Interviewer: The target is a GIY-YIG domain-containing protein from Sphingomonadales: MTGGHVYIMANRYRGTIYIGVTAHLPARIFQHRTGNGSDFCKRYGLNRLVYAEPHNDIRDAIAREKAMKKWNRAWKFRLIEEQNPDWIDLFDALND

The starting minibinder is: SIEKLIKKFEKAFKNFLKLVKEFEKRVKKIRKKIESDGGLTPETIELLERAVRQLAYDFIGFILSVFLDEGPIREERKKLGVSDDDQ

Folding the sequences together gives this model.
Amino acid sequence: MTGGHVYIMANRYRGTIYIGVTAHLPARIFQHRTGNGSDFCKRYGLNRLVYAEPHNDIRDAIAREKAMKKWNRAWKFRLIEEQNPDWIDLFDALND
Amino acid sequence: SIEKLIKKFEKAFKNFLKLVKEFEKRVKKIRKKIESDGGLTPETIELLERAVRQLAYDFIGFILSVFLDEGPIREERKKLGVSDDDQ
């Protein structure tokens, strides 16, 4: 099974968030930004990538997604803020 | 099939053109700010750099999306009881 990412989209600093999984992060973000990612992201304008973590096996990424979705909001924010305290768009840095 | 790939490309390209329009609107706003500031500033240089970088990333995403097939991921998420509705 191929690798992938668990990722989090947001609309602003400590705003609404969406947790997802993909094998192809740039393509998935393109889908979100064009309104073809999810109805939730389209509704709330979630176009900023604020968190991503790689997994060598996509099944591990899905299990991680499931666990993270059970967390309260404070735990999700803590995860984001450990490495992205200002909630900047990480997609700008993918090629760095 | 080649016909299916061409269809995916055409759809992705139309979506990318929407993001080009967003880029054009951002540049127009930045140009007005440069005029209001009386010239370029570090702030407007950063705004331009971000706009160009975002367009470049959107282009990469557009190209890769033509080949995207996440059907296997959807199937595996279904087996594990995971959905987008659980936000």

Designer: Every structure and outcome here is computed rather than measured.

Interviewer: Does D58Q help or hurt?

Designer: It hurts predicted binding. On binder helix 2, D58 forms a salt bridge with target R33, while glutamine hydrogen-bonds to target D92 instead. The charge pair probably matters in this pose.

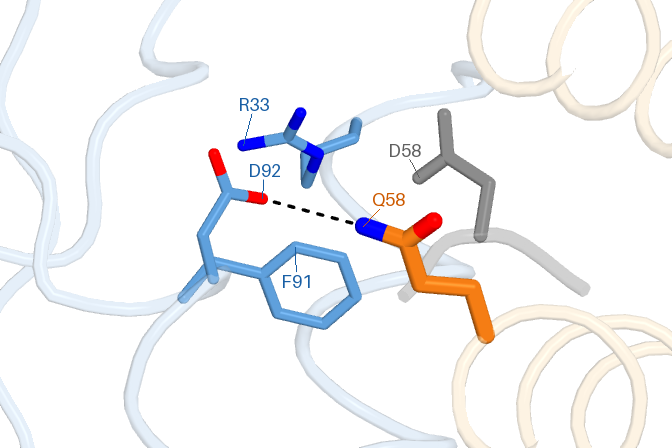
D58Q near target R33, F91 and D92, with the old side chain gray, the new orange and target residues blue. These views use one predicted model apiece and draw its polar contacts as dashes; the description keeps to bonds found in a majority of the models.

Interviewer: Would ordering F16M/S83A give me a better binder?

Designer: No, a far worse one is predicted. F16 on helix 1 normally rests against target F30, and loop residue S83 makes a backbone hydrogen bond to target K69. The mutant cannot be placed reliably, so the cause is unclear.

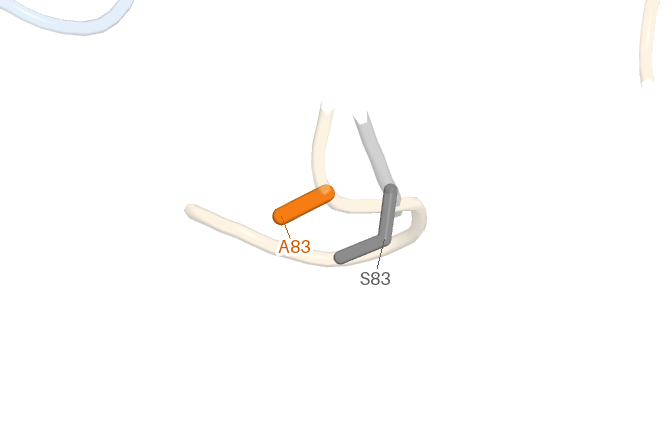
S83A, with no target residue near enough to draw.

Interviewer: Would skipping A12S/D58Y mean missing a better binder?

Designer: No, predicted binding declines. Position 12 on helix 1 only grazes target F30 either way. Tyrosine touches target F91 and hydrogen-bonds to target R33, but that may not replace the lost salt bridge.

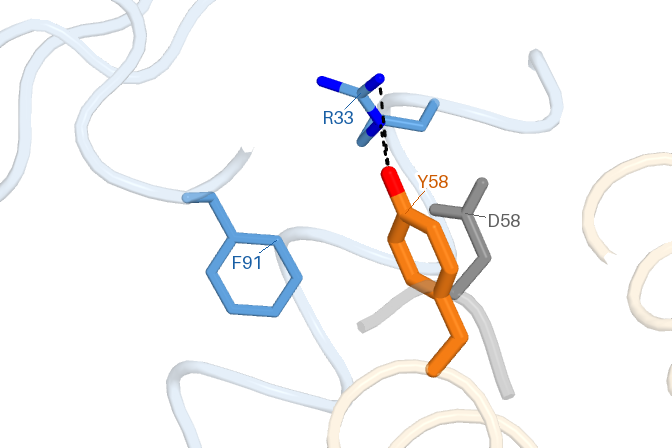
D58Y with target R33 and F91.

Interviewer: Characterise the outcome of Q54R.

Designer: Improved binding is predicted. On helix 2, arginine keeps glutamine's contact with target R33, reaches target F91 and forms a salt bridge with target D89. Those gains apparently outweigh having two positive charges close together. This becomes the best design so far.

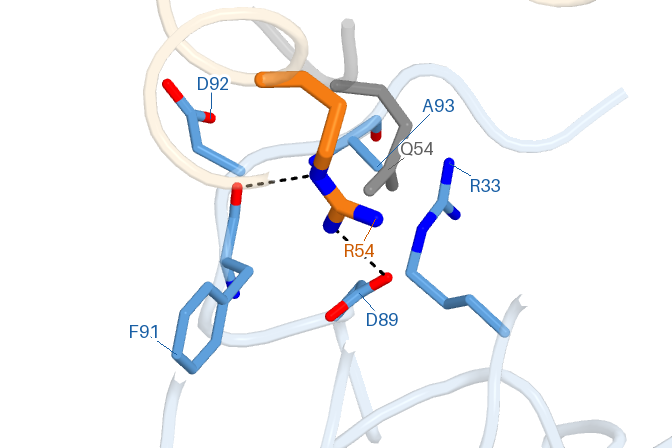
Q54R with target R33, D89, F91 and D92.

Interviewer: Is adding L5F/G61A/R77K a route to stronger binding?

Designer: No, it is modelled as weaker. Position 5 on helix 1 makes no lasting contact, alanine on helix 2 settles against target P26 and F30, and lysine on helix 3 keeps the salt bridge to target E65. The pose shifts and binder F16 loses its packing, but no single mutation can be blamed.

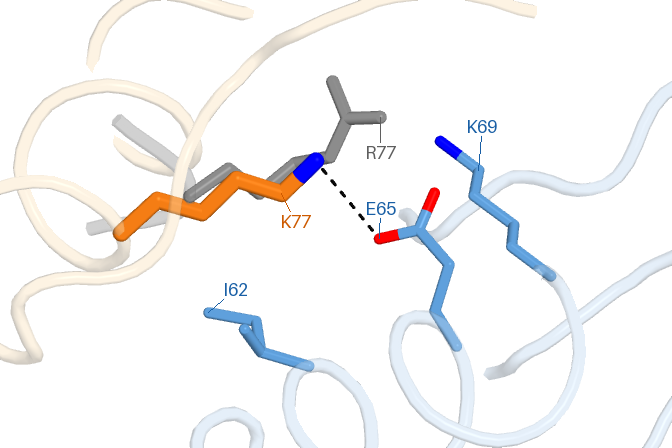
R77K with target I62, E65 and K69.

Interviewer: Rate Y57R/R77K as a modification.

Designer: Most likely harmful, by the prediction. Arginine on helix 2 keeps tyrosine's contact with target F91 and adds target L94, while lysine preserves its position's contacts. Binder E70 and D84 lose hydrogen bonds to the target, which may contribute.

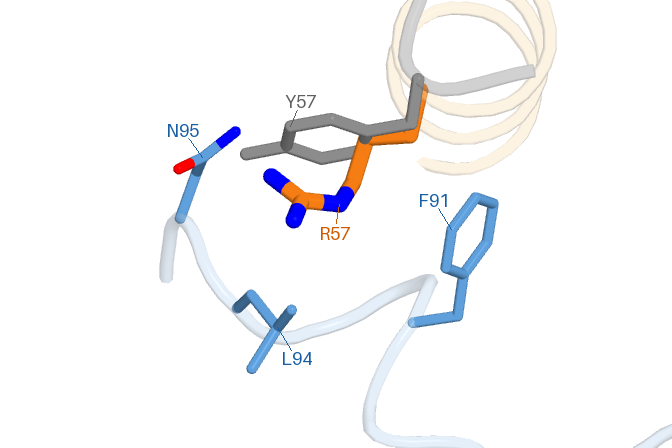
Y57R with target F91, L94 and N95.

Interviewer: Does N15T/E22S/R26M help or hurt?

Designer: It is predicted to hurt. All three sit on helix 1. Threonine keeps target T34 and adds target F30, and position 26 has no stable partner either way. The short, neutral serine gives up E22's salt bridge to target R33, a plausible cause.

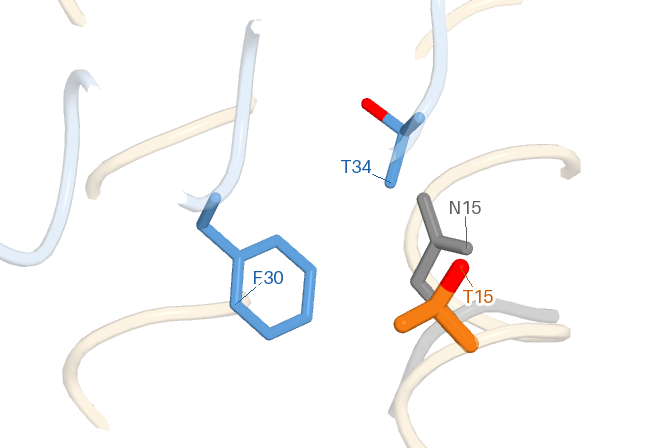
N15T with target F30 and T34, the old binder overlaid on the new pose.

Interviewer: Would ordering G61V/R77K give me a better binder?

Designer: Yes, a better one is expected, and both mutations carry forward. Glycine hardly reaches the target, whereas valine packs against target P26 and F30, plausibly filling a hydrophobic gap. Lysine keeps arginine's partners. The pose shifts, bringing binder K8 and K11 onto target N36. The G61A mutant made similar contacts yet fared worse, so valine's extra bulk or the absence of L5F may matter.

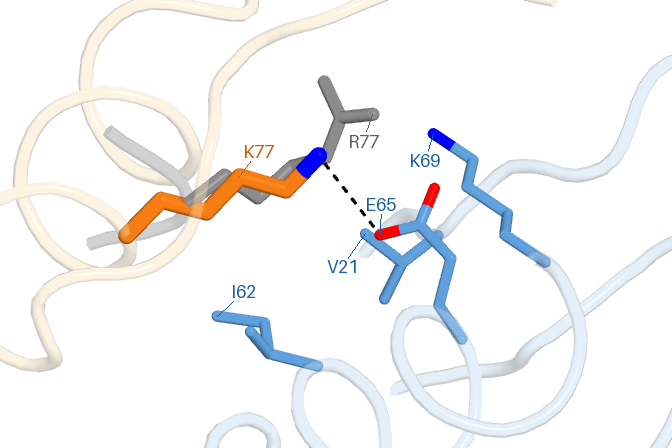
R77K with target V21, I62, E65 and K69.

Interviewer: Would skipping Y57R/D58V/E76L mean missing a better binder?

Designer: Yes, predicted binding improves, making this the best design so far. Arginine trades tyrosine's contact with target N95 for a hydrogen bond to the backbone of target D96, which also gains a salt bridge with binder R54. D58 has no steady partner in the shifted pose, so its charge may now be dispensable, and valine touches target N95. On helix 3, leucine leaves target R59 but offers a hydrophobic match for target I62. Their separate contributions are unknown.

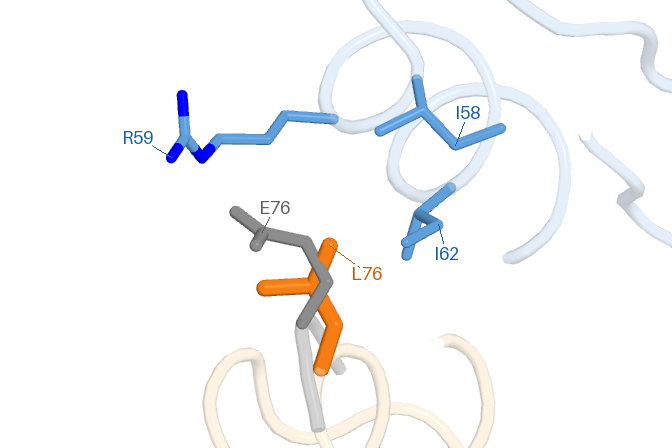
E76L with target I58, R59 and I62.

Interviewer: Characterise the outcome of V58R/L76F.

Designer: Severely impaired binding is predicted. Arginine adds a salt bridge to target D92 and phenylalanine adds contact with target R59, while binder N15 loses target F30. The larger side chains may fit poorly, but the contacts don't explain such a drop.

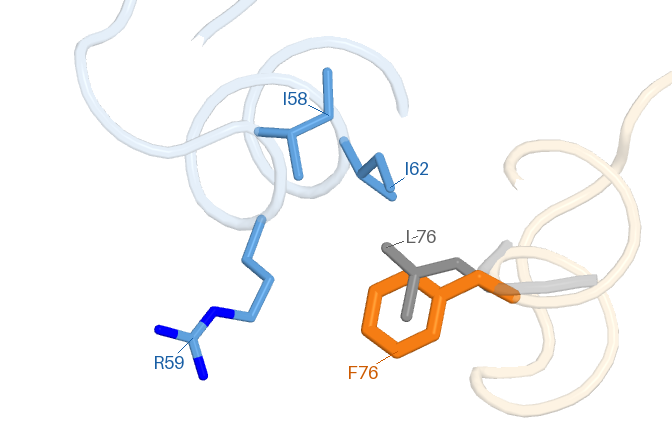
L76F with target I58, R59 and I62.

Interviewer: Is the F16W/Q87F mutant a stronger binder?

Designer: No, it is predicted to be far weaker. Beforehand, F16 only brushes target F30, while the binder's terminal Q87 lies against target Y18 and F40 and hydrogen-bonds to the backbone of target I19. A phenylalanine side chain cannot make such a bond, and tryptophan may crowd its neighbours, but without a dependable pose these are guesses.

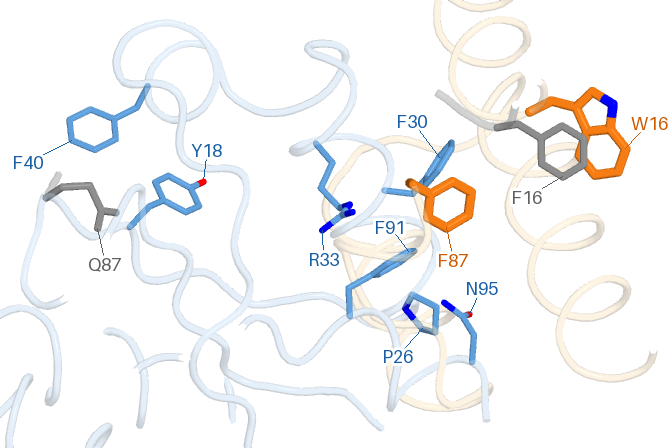
Q87F and F16W overlaid on the earlier pose, with target residues including Y18, F30 and F40.

Interviewer: Rate E70W/D85M as a modification.

Designer: Very harmful, the prediction suggests. E70 on helix 3 pairs with target R28, while loop residue D85 has no consistent contact. Tryptophan removes that charge pair, a possible cause, though the mutant's placement is too uncertain to tell.

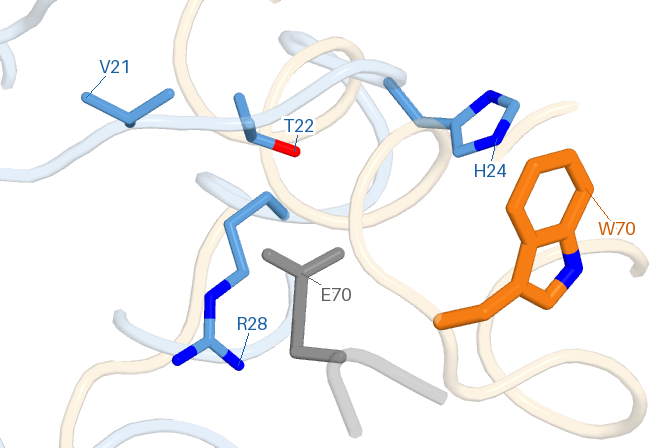
E70W overlaid on the earlier pose, with target V21, T22, H24 and R28.

Interviewer: Does K77R help or hurt?

Designer: Neither, in the prediction, so lysine stays. Both positive side chains lie against target I62 and pair with target E65. This reversal suggests that G61V drove the earlier gain from G61V/R77K.

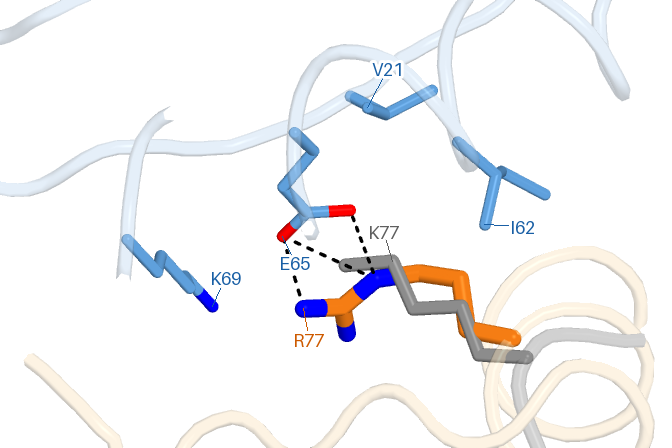
K77R with target V21, I62, E65 and K69.

Interviewer: Would ordering V58Q give me a better binder?

Designer: No, an equivalent one is expected. Glutamine touches target N95 just as valine does, so this spot apparently needn't be hydrophobic. Valine stays.

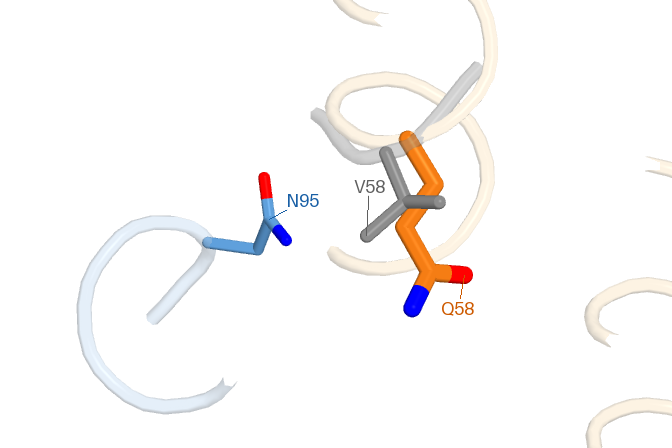
V58Q with target N95.

Interviewer: Would skipping A12E mean missing a better binder?

Designer: No, predicted binding falls sharply. Alanine skims target F30, T34 and N36. Glutamate presses against those and target Q31, adding hydrogen bonds, while binder K8 loses its packing on target N36. Squeezing a charge into this narrow space probably costs more than the bonds repay.

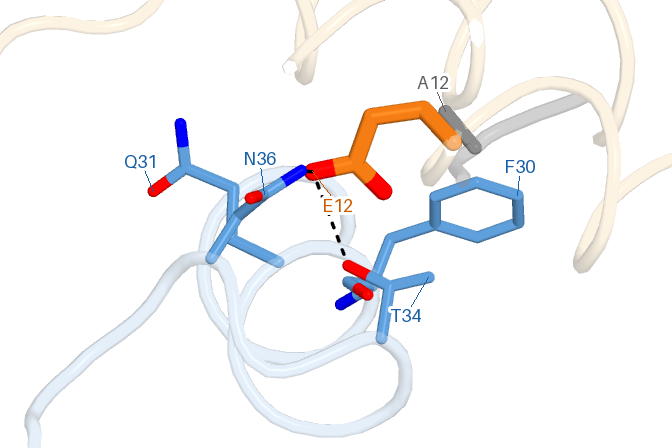
A12E with target F30, Q31, T34 and N36.

Interviewer: Characterise the outcome of E70D.

Designer: Predicted binding is essentially unchanged. The shorter aspartate keeps the salt bridge to target R28, suggesting that charge matters more than length. Glutamate stays.

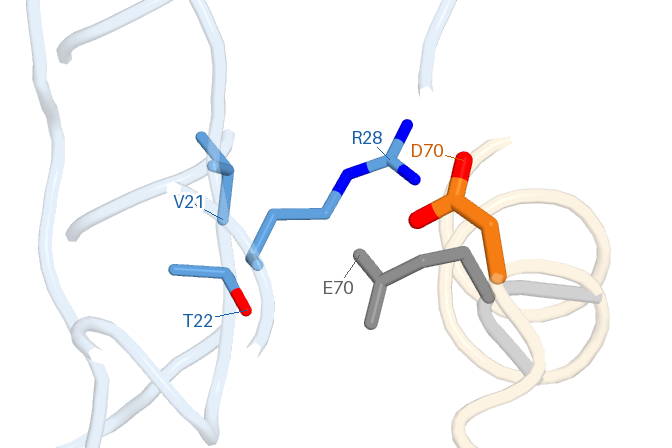
E70D with target V21, T22 and R28.

Interviewer: Is the L68V/I73R mutant a stronger binder?

Designer: No, it is modelled as weaker. Loop residue L68 spreads across target H24, A27, R28 and Q31. The smaller valine retains only the packing on H24 and a backbone hydrogen bond to Q31. On helix 3, arginine touches target V21 where isoleucine touched target T22. The thinner loop packing may be responsible, though either mutation could contribute.

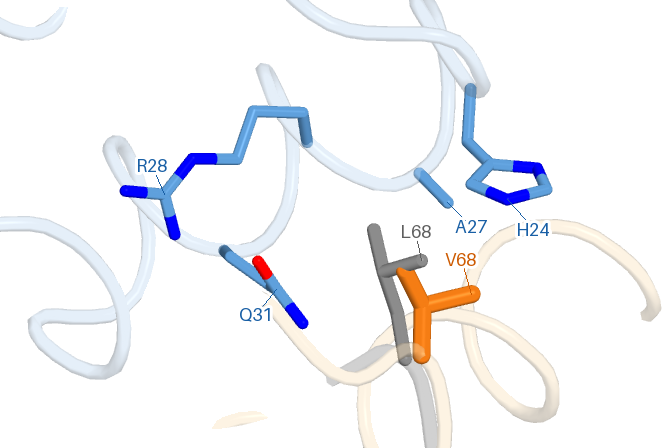
L68V with target H24, A27, R28 and Q31.

Interviewer: Which design is best overall?

Designer: The one carrying Q54R/Y57R/D58V/G61V/E76L/R77K, predicted to bind far better than the start, with a confidently modelled interface: SIEKLIKKFEKAFKNFLKLVKEFEKRVKKIRKKIESDGGLTPETIELLERAVRRLARVFIVFILSVFLDEGPIRELKKKLGVSDDDQ

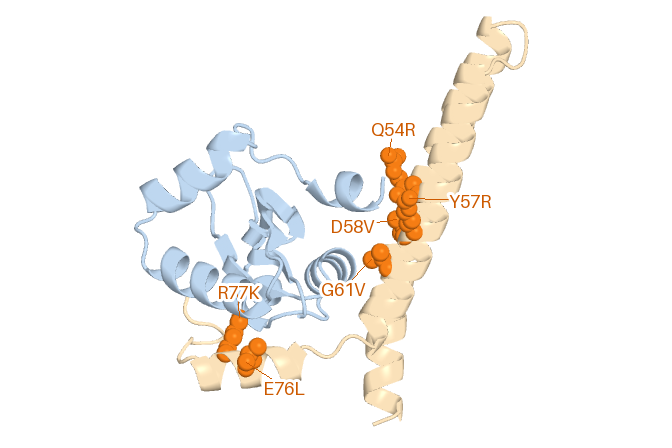
The final complex, with the target pale blue, the binder pale orange and the changed side chains as orange spheres.

Interviewer: What does this target want from a binder?

Designer: The predictions favor hydrophobic cover for two target patches. Binder L19, V61 and F62 surround target F30, while binder L76, L80 and V82 surround target I62. Between them, leucine seems to suit binder position 68.

They also favor complementary charges: arginine at binder 54 for the target's acidic tail, either acid at 70 for target R28, and lysine or arginine at 77 for target E65. Other preferences seem to depend on the pose. Binder 58 favors aspartate while it reaches target R33, then accepts valine or glutamine, and arginine at 57 is supported only alongside other mutations.

The predictions argue for keeping binder 12 small and against putting glutamate there. More tentatively, since these changes came in combinations, they discourage replacing binder F16, E22 or Q87, shortening 68, removing the charge at 70, or enlarging 58 and 76 together.